# A nanobody interface on the cysteine protease Prp

Target, the ribosomal processing cysteine protease Prp: MINVEITERSIRLSGHACRKASDGIDRACAAVSALTCSLINSLQDLTHDRVQAMAESGMTVIRWENLSDGGKLLVDSWFLGLTDVNREYNCIEFQK

Starting binder, a nanobody (VHH): QVQLVETGGGLVQPGGSLRLSCTASGFTFDLYSMRWVRQAPGKGLEWLSGIDAFGSDTTYADSVKGRFTISRDNAKNTLYLQMNSLQPDDTAVYFCAAAFGLLLYGADDLDSLDYWGQGTQVTVSS

Predicted starting complex, target first:
């Protein structure tokens, strides 16, 4: 399970999807990692929002004080993508 | 079936207060930012206020800032509008509306709203 906590000023992901295929590839983890890296890069390079990002195996934290309207849209786009991954793999628990 | 149902409208004297409620069903309420919008007789839609999915970030039109307070209770799937210091030009049909997404951006863009209530009448008259 990947635990995801989203607040108005932060994103935190912890854990692993635990959806390895017979070839040893966890495609759900790969999809979540790709979407999250794309979010971080898009906030920095496309909308130029000031974010603090830390990523290690099994833990990713993104923090901001404020986001532009474009940055907020990118966060919601990322969230939508995570719901799509979860529909396929049932591997994400969204914390309140 | 998606529903947004507004309650709490009615007749009030100038200077009075009302609290509107909007109860949501048929969708996951806490994944949606919410809005209040009104339509005065013979007028177009006027955006009043918006709130993010968390209930933390709020915005208000200048016409209602300081008098109206938007809030939400995600455990009850309910959006609120506390309206104080009401005046006759606040007379309108009041709608709640929802947009998918956790954060509040483009709150005054009425074309981006996914779901609308049927509205509740508020009349301010002496």
């Amino acid at each position: 399970m990947i635990n995801v906590e989203i607040t108005e000023r932060s994103i935190r992901l912890s854990g692993h999807a635990c959806r390895k295929a017979s070839d040893g590839i966890d495609r759900a983890c790969a999809a979540v990692s790709a979407l999250t890296c794309s979010l971080i890069n898009s906030l920095q390079d496309l909308t130029h929002d000031r974010v603090q990002a830390m990523a290690e195996s099994g833990m990713t934290v993104i923090r901001w004080e404020n986001l532009s309207d474009g940055g907020k849209l990118l966060v919601d786009s990322w969230f939508l993508g995570l719901t799509d991954v979860n529909r396929e793999y049932n591997c994400i628990e969204f914390q309140k | 079936q998606v529903q947004l149902v507004e309650t709490g409208g009615g007749l009030v004297q100038p200077g009075g207060s009302l609290r509107l409620s909007c109860t949501a069903s048929g969708f996951t309420f806490d994944l949606y930012s919410m809005r209040w919008v009104r339509q005065a007789p013979g007028k177009g839609l006027e955006w009043l206020s918006g709130i993010d999915a968390f209930g933390s970030d709020t915005t208000y039109a200048d016409s209602v800032k300081g008098r109206f307070t938007i809030s939400r209770d995600n455990a009850k799937n309910t959006l609120y509008l506390q309206m104080n210091s009401l005046q006759p030009d606040d007379t309108a049909v009041y709608f709640c509306a929802a947009a998918f997404g956790l954060l509040l951006y483009g709150a005054d863009d009425l074309d981006s709203l996914d779901y609308w209530g049927q509205g509740t009448q508020v009349t301010v008259s002496s």

The site on Prp centred on a helical surface, where charged Asp69, Lys72 and Asp76 lay among hydrophobic Leu73, Val75, Phe79 and Leu80. Beside it were the strand residues Ile6 and Thr7 and the loop residue Glu8.

The nanobody met the helical surface mainly through its third complementarity-determining region, CDR3. CDR1 touched the target's Phe79, while CDR2 covered Ile6 to Glu8 and formed a salt bridge with Lys72. Residues are numbered sequentially along each chain, not by an antibody scheme. All structures and effects on binding described here were computed, and none was measured.

## CDR3 and CDR1 along the helical surface

Trial 1, Y105I in CDR3, was predicted to destabilize the complex severely. The binder's Tyr105 had rested against the target's Asp69, Lys72, Leu73 and Asp76, with a hydrogen bond to Asp76. Isoleucine has neither a broad ring nor a polar tip, so it probably suited this partly charged patch poorly, although the variant could not be placed reliably enough to examine. The starting design remained the running best.

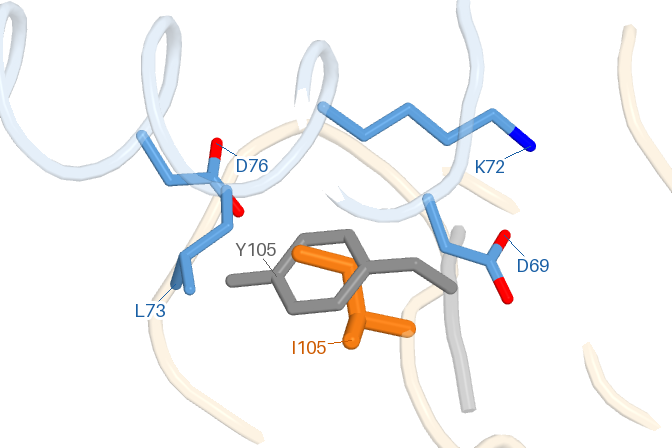
Y105I, with the old side chain in gray, the new one in orange, and target residues Asp69, Lys72, Leu73 and Asp76 in blue. Here and below, any dashes link polar atoms that lie close in one sampled model; the text counts only contacts that most of the models share.

In trial 2, the CDR3 mutation L103D ranked far lower than the running best. The binder's Leu103 had lain against the target's Lys72 and Val75 while its backbone hydrogen-bonded to Asp76. No dependable binding arrangement emerged for the aspartate variant. A carboxylate would plausibly be costly to bury beside a valine and close to another acid.

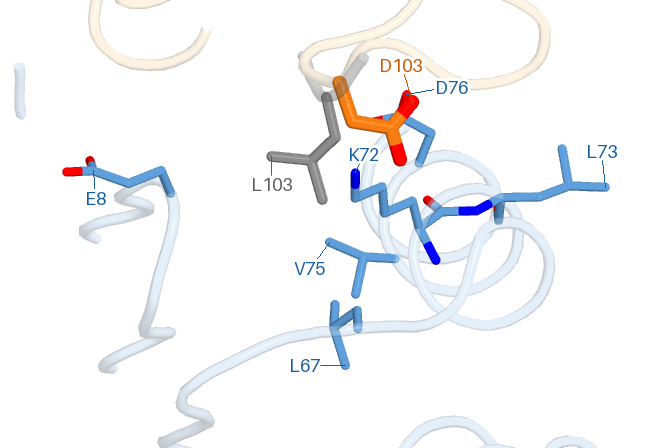
L103D laid onto the earlier design's pose, near target residues Lys72, Val75 and Asp76.

Trial 3 introduced A99K near the start of CDR3, and the modelled interface improved. Neither alanine nor lysine kept a persistent contact with Prp, so the contacts did not explain the gain. An indirect effect on loop shape or overall charge was possible. Lys99 was carried forward in the new running best.

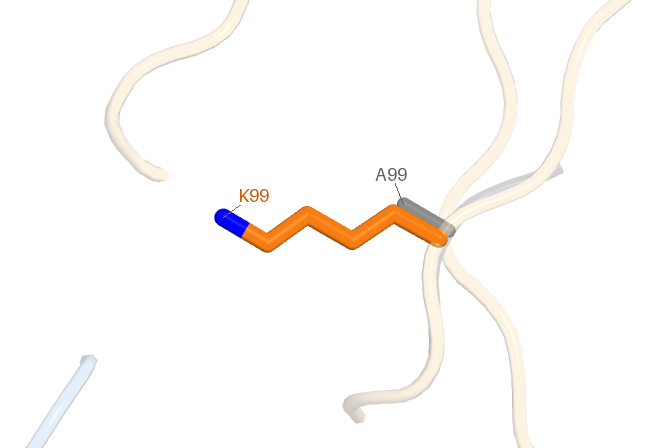
A99K, with no target residue close enough to be drawn.

Trial 4, L31R/L103F, changed CDR1 and CDR3 together and was predicted to strengthen binding greatly. The binder's Arg31 leaned on the target's Phe79, as leucine had. Its Phe103 preserved the contacts with Lys72 and Val75 and the backbone hydrogen bond to Asp76, and also reached the target's Glu8 and Trp64. The larger ring may have filled a space that leucine left open, but neither mutation was tested alone, so the credit belonged to the pair. Both entered the running best.

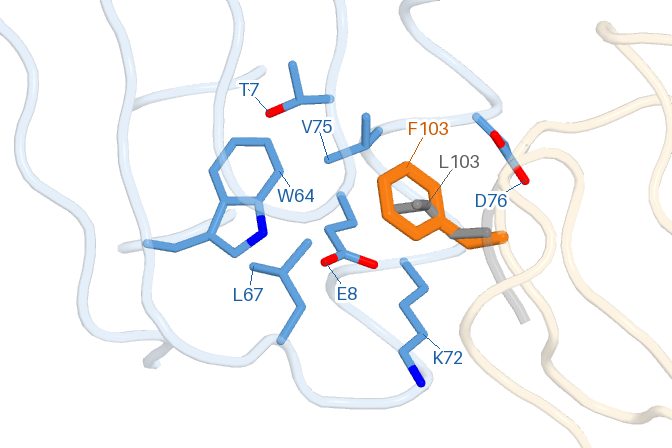
L103F among target residues including Glu8, Trp64, Lys72, Val75 and Asp76.

With G101R in trial 5, the modelled interface deteriorated sharply. Gly101 in CDR3 had only grazed the target's Asp76, whereas arginine pressed against it. The binder's Phe100 gained contact with the target's Thr83, but its Phe103 lost Glu8, and a salt bridge that the running best made between binder Asp30 and target Lys96 disappeared. An opposite charge beside Asp76 was therefore not enough, perhaps because making room for the side chain disturbed the loop.

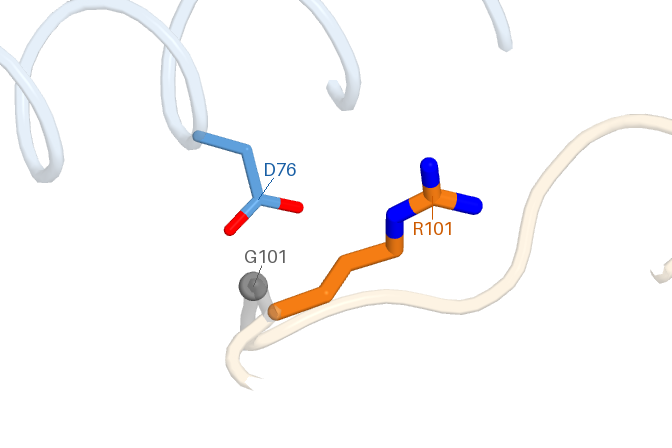
G101R beside the target's Asp76.

The F103K variant of trial 6 was predicted to bind far more weakly. The binder's phenylalanine had sat among the target's Glu8, Trp64, Lys72 and Val75; with lysine, the nanobody's position on Prp became uncertain. Taken with L103D, this suggested that the pocket disfavored a charge of either sign.

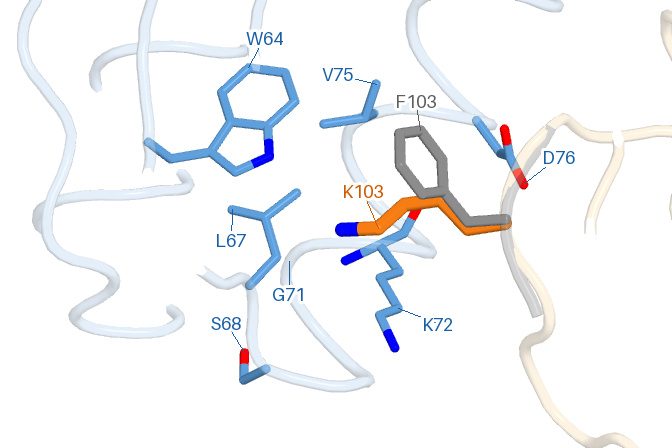
F103K laid onto the earlier design's pose, near target residues Trp64, Lys72, Val75 and Asp76.

Trial 7 tested F100K, also in CDR3, which was predicted to weaken binding. The binder's Phe100 had covered the target's Phe79 and Leu80, while lysine retained only Leu80. The methylene groups of lysine can lie against a hydrophobic neighbor, but they probably made a poor substitute for contact between aromatic rings. Phe100 stayed.

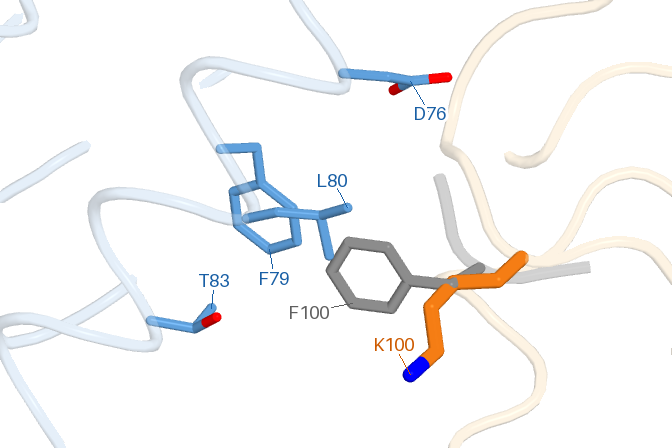
F100K with target residues Asp76, Phe79, Leu80 and Thr83.

## CDR2 at the strand and adjoining loop

In trial 8, F54L was predicted to destabilize the complex markedly. Phe54 in CDR2 had stretched across the target's Ile6, Thr7 and Glu8. Leucine kept Thr7 and Glu8 but no longer reached Ile6, and the binder's Phe103 lost its own contact with Glu8. Hydrophobicity alone seemed insufficient here, where the length and flat face of the ring probably mattered.

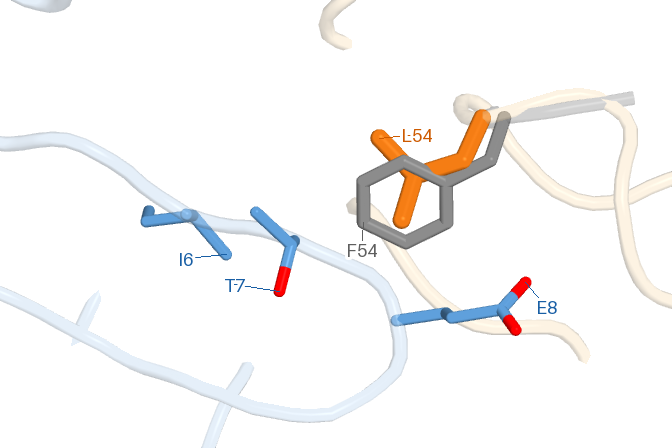
F54L against target residues Ile6, Thr7 and Glu8.

Trial 9, S56V in the same loop, left the ranking essentially unchanged. In the running best, Ser56 hydrogen-bonded to the target's Glu8, and valine replaced that bond with packing against the same residue. The two interactions may have been of similar value, or both minor. Serine was retained.

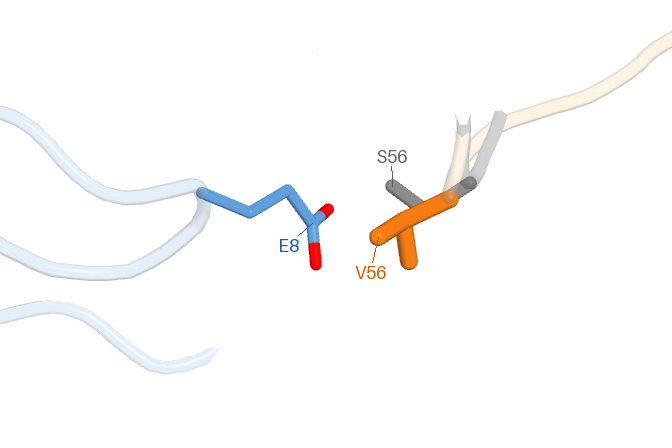
S56V beside the target's Glu8.

## The contacts around Prp's Lys72 and Asp76

Trial 10 made the CDR3 mutation Y105Q, and the design ranked lower. Glutamine still touched the target's Lys72 and Leu73 but gave up Asp69 and Asp76, including the hydrogen bond. Elsewhere, the binder's Asp30 parted from the target's Lys96, and its Phe103 from Glu8. The setback was smaller than with isoleucine, though on a different background, and suggested that a polar tip could not do the job without the reach of a ring.

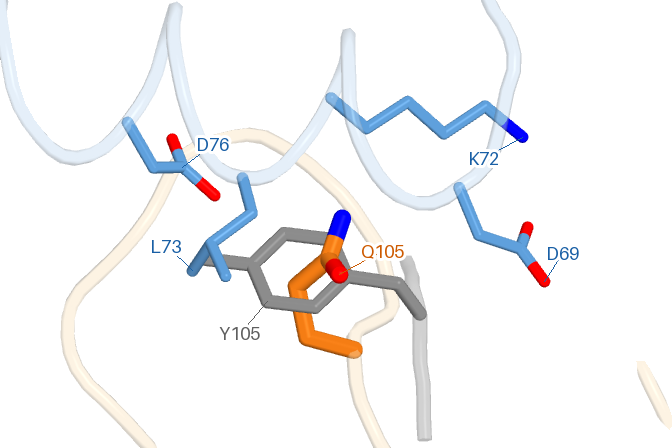
Y105Q with target residues Asp69, Lys72, Leu73 and Asp76.

For D57E/Y105W in trial 11, predicted binding was about the same as for the running best. Glu57 in CDR2 maintained the salt bridge that aspartate had made with the target's Lys72. Trp105 lay against the target's Lys72 and Leu73 and hydrogen-bonded to Asp76, but lacked tyrosine's packing against Asp69 and Asp76. The binder's Phe103 picked up packing with Asp76, while its Asp30 lost the bridge to Lys96.

Tryptophan, like tyrosine, combines an aromatic surface with a hydrogen-bond donor, which may explain the tolerance. Offsetting effects of the two mutations could not be excluded, and neither was kept.

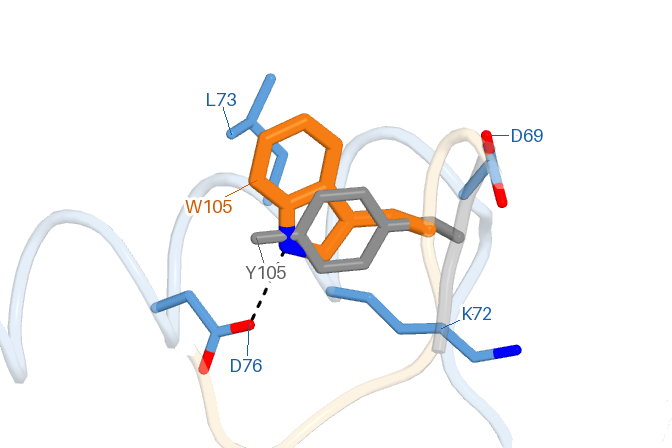
Y105W with target residues Asp69, Lys72, Leu73 and Asp76.

G101N, in trial 12, was predicted to weaken binding substantially. Like arginine before it, asparagine settled against the target's Asp76, which glycine had scarcely reached, and the binder's Phe100 again gained the target's Thr83. Two quite different side chains had thus added the same contacts and fared poorly. The likely inference was that CDR3 needed glycine's small size, or the backbone angles it permits.

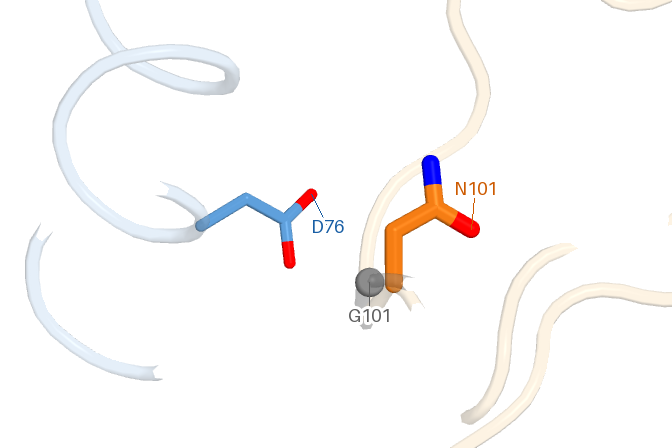
G101N beside the target's Asp76.

Trial 13 combined two CDR3 mutations, F100I/F103Y, and the modelled interface deteriorated badly. Ile100 still met the target's Phe79 and Leu80. Tyr103 held Lys72, Val75 and the backbone bond to Asp76 but lost Glu8 and Trp64. Other loops were affected too: the binder's Phe54 left the target's Ile6, and its Asp30 and Asp57 lost their salt bridges to Lys96 and Lys72. The added hydroxyl may have fitted the pocket poorly, or the branched isoleucine may have altered the loop; the trial could not separate them.

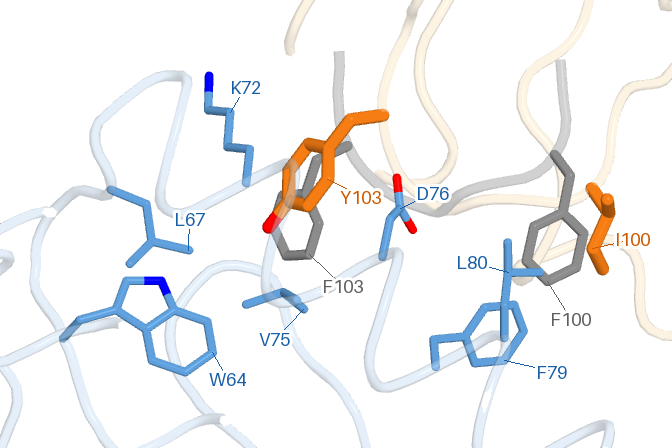
F100I/F103Y with target residues including Trp64, Lys72, Val75, Phe79 and Leu80.

In trial 14, L102Y made no appreciable difference to the predicted stability of the complex. Tyrosine reproduced the contacts of this CDR3 leucine, touching the target's Ile6 and Phe79 and bonding to Asp76 through its backbone, so there appeared to be room for a ring. The bridge from binder Asp30 to target Lys96 was again lost without an evident penalty, suggesting that it counted for little. The running best kept Leu102.

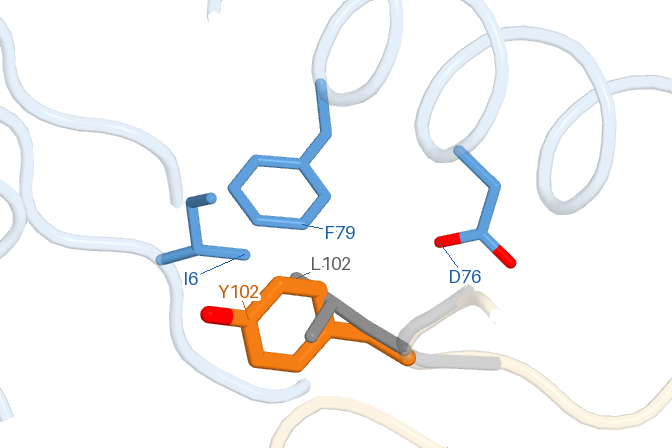
L102Y with target residues Ile6, Asp76 and Phe79.

At the same position, L102R ranked far lower in trial 15. Arginine also contacted the target's Ile6 and Phe79 and kept the backbone bond to Asp76. The binder's Phe103 gained packing with Asp76, and its Asp30 lost Lys96, but both changes had occurred harmlessly in trial 11. The contacts alone did not account for the drop. One plausible cost was stripping water from a charged group between hydrophobic residues, which neutral leucine and tyrosine would avoid.

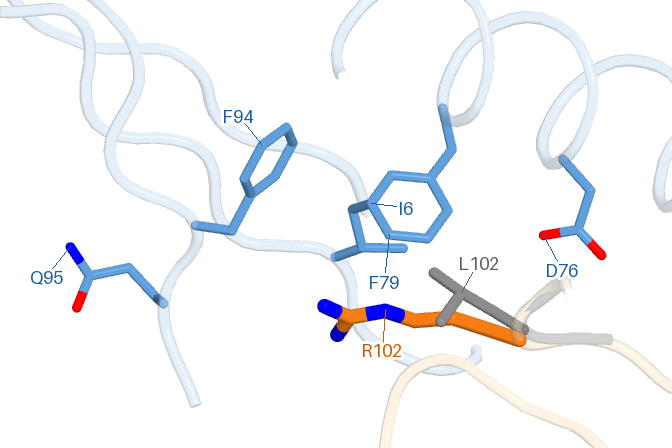
L102R with target residues including Ile6, Asp76, Phe79 and Phe94.

## CDR2 and CDR1 near Prp's Ile6 and Phe79

The trial 16 variant, F54V, was predicted to bind much more weakly. The nanobody shifted on Prp, and its residue 54 left Ile6, Thr7 and Glu8 for Phe79 and Phe94. The binder's Arg31 moved from the target's Phe79 to Leu80 and Thr83, hydrogen-bonding to the latter, and the salt bridges of binder Asp30 and Asp57 broke. Together with F54L, this suggested that the large ring helped anchor CDR2 over the strand.

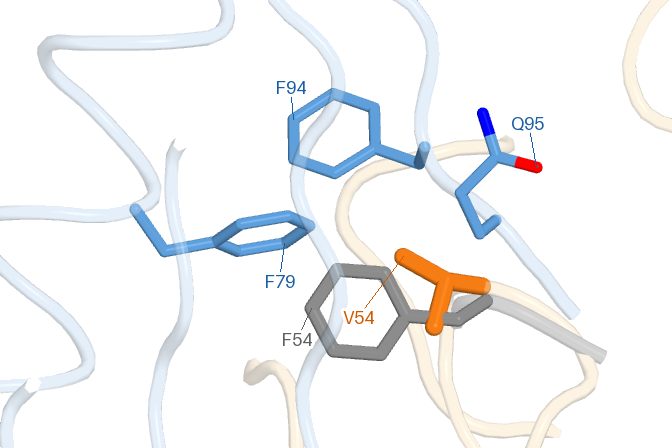
F54V, with the old binder laid onto the new pose, near target residues Phe79, Phe94 and Gln95.

Trial 17, R31Y in CDR1, was predicted to stabilize the complex. Arginine and tyrosine both rested on the target's Phe79, so no new partner explained the improvement. An aromatic ring may simply have matched that hydrophobic surface better than a flexible, charged chain. The Tyr31 variant became the running best.

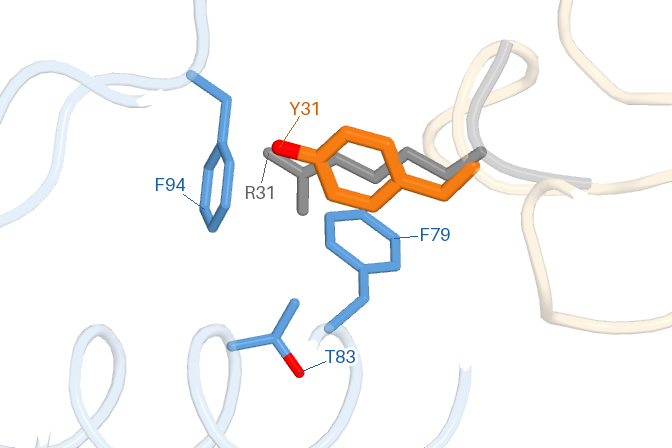
R31Y with target residues Phe79, Thr83 and Phe94.

## CDR3 over Prp's Asp69 to Asp76

In trial 18, F103H/Y105E ranked far below the new running best. The binder's His103 kept phenylalanine's contacts with the target's Lys72, Val75 and Asp76 and added hydrogen bonds to Asp76 and the Lys72 backbone, but it lost Glu8 and Trp64. Glu105 merely brushed the target's Asp69 in place of tyrosine's broad contact, and the backbone bond from binder Leu104 to target Lys72 disappeared. Repulsion between glutamate and the target's aspartates, along with reduced ring packing, may have outweighed the new hydrogen bonds. Neither mutation could be blamed alone, and neither was kept.

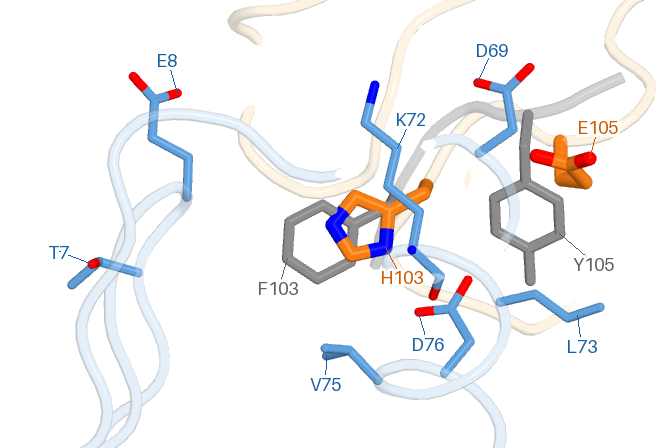
F103H/Y105E with target residues including Glu8, Asp69, Lys72, Val75 and Asp76.

## The interface as a whole

The best design overall came from trial 17. It differed from the start by L31Y/A99K/L103F and was predicted to bind far more tightly, with a confidently modelled interface.

Its sequence: QVQLVETGGGLVQPGGSLRLSCTASGFTFDYYSMRWVRQAPGKGLEWLSGIDAFGSDTTYADSVKGRFTISRDNAKNTLYLQMNSLQPDDTAVYFCAAKFGLFLYGADDLDSLDYWGQGTQVTVSS

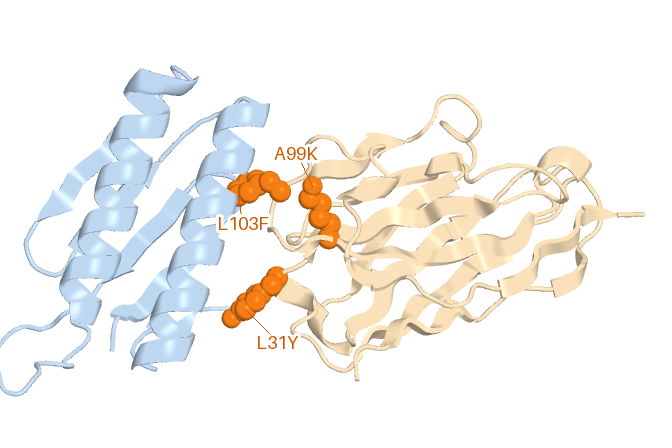
The final complex, with Prp in pale blue, the nanobody in pale orange and the side chains changed by L31Y/A99K/L103F as orange spheres.

The predictions favored a binder that laid aromatic side chains across this site. These were Phe54 over the target's Ile6 to Glu8, Tyr31 on Phe79, Phe100 on Phe79 and Leu80, and Phe103 in the pocket by Trp64 and Val75. Binder position 105 did best with a ring able to donate a hydrogen bond to the target's Asp76, either tyrosine or, alongside D57E, tryptophan. Position 102 suited uncharged leucine or tyrosine, position 101 favored glycine, and lysine outranked alanine at 99 without a lasting contact. The favored designs also retained backbone hydrogen bonds from binder residues 102 to 104 to the target's Asp76 and Lys72, and an acid at 57 paired with Lys72. Position 56 accepted serine or valine.

The predictions argued against smaller aliphatic residues at binder position 54, added bulk at 101, and isoleucine or glutamine at 105. They also disfavored the charges tried at 100, 102 and 103 and, on the weaker evidence of paired mutations, polar rings at 103 and an acid at 105. Although this face of Prp carried several charges, the models favored meeting it mainly with well-fitted, uncharged rings and an undisturbed CDR3 backbone.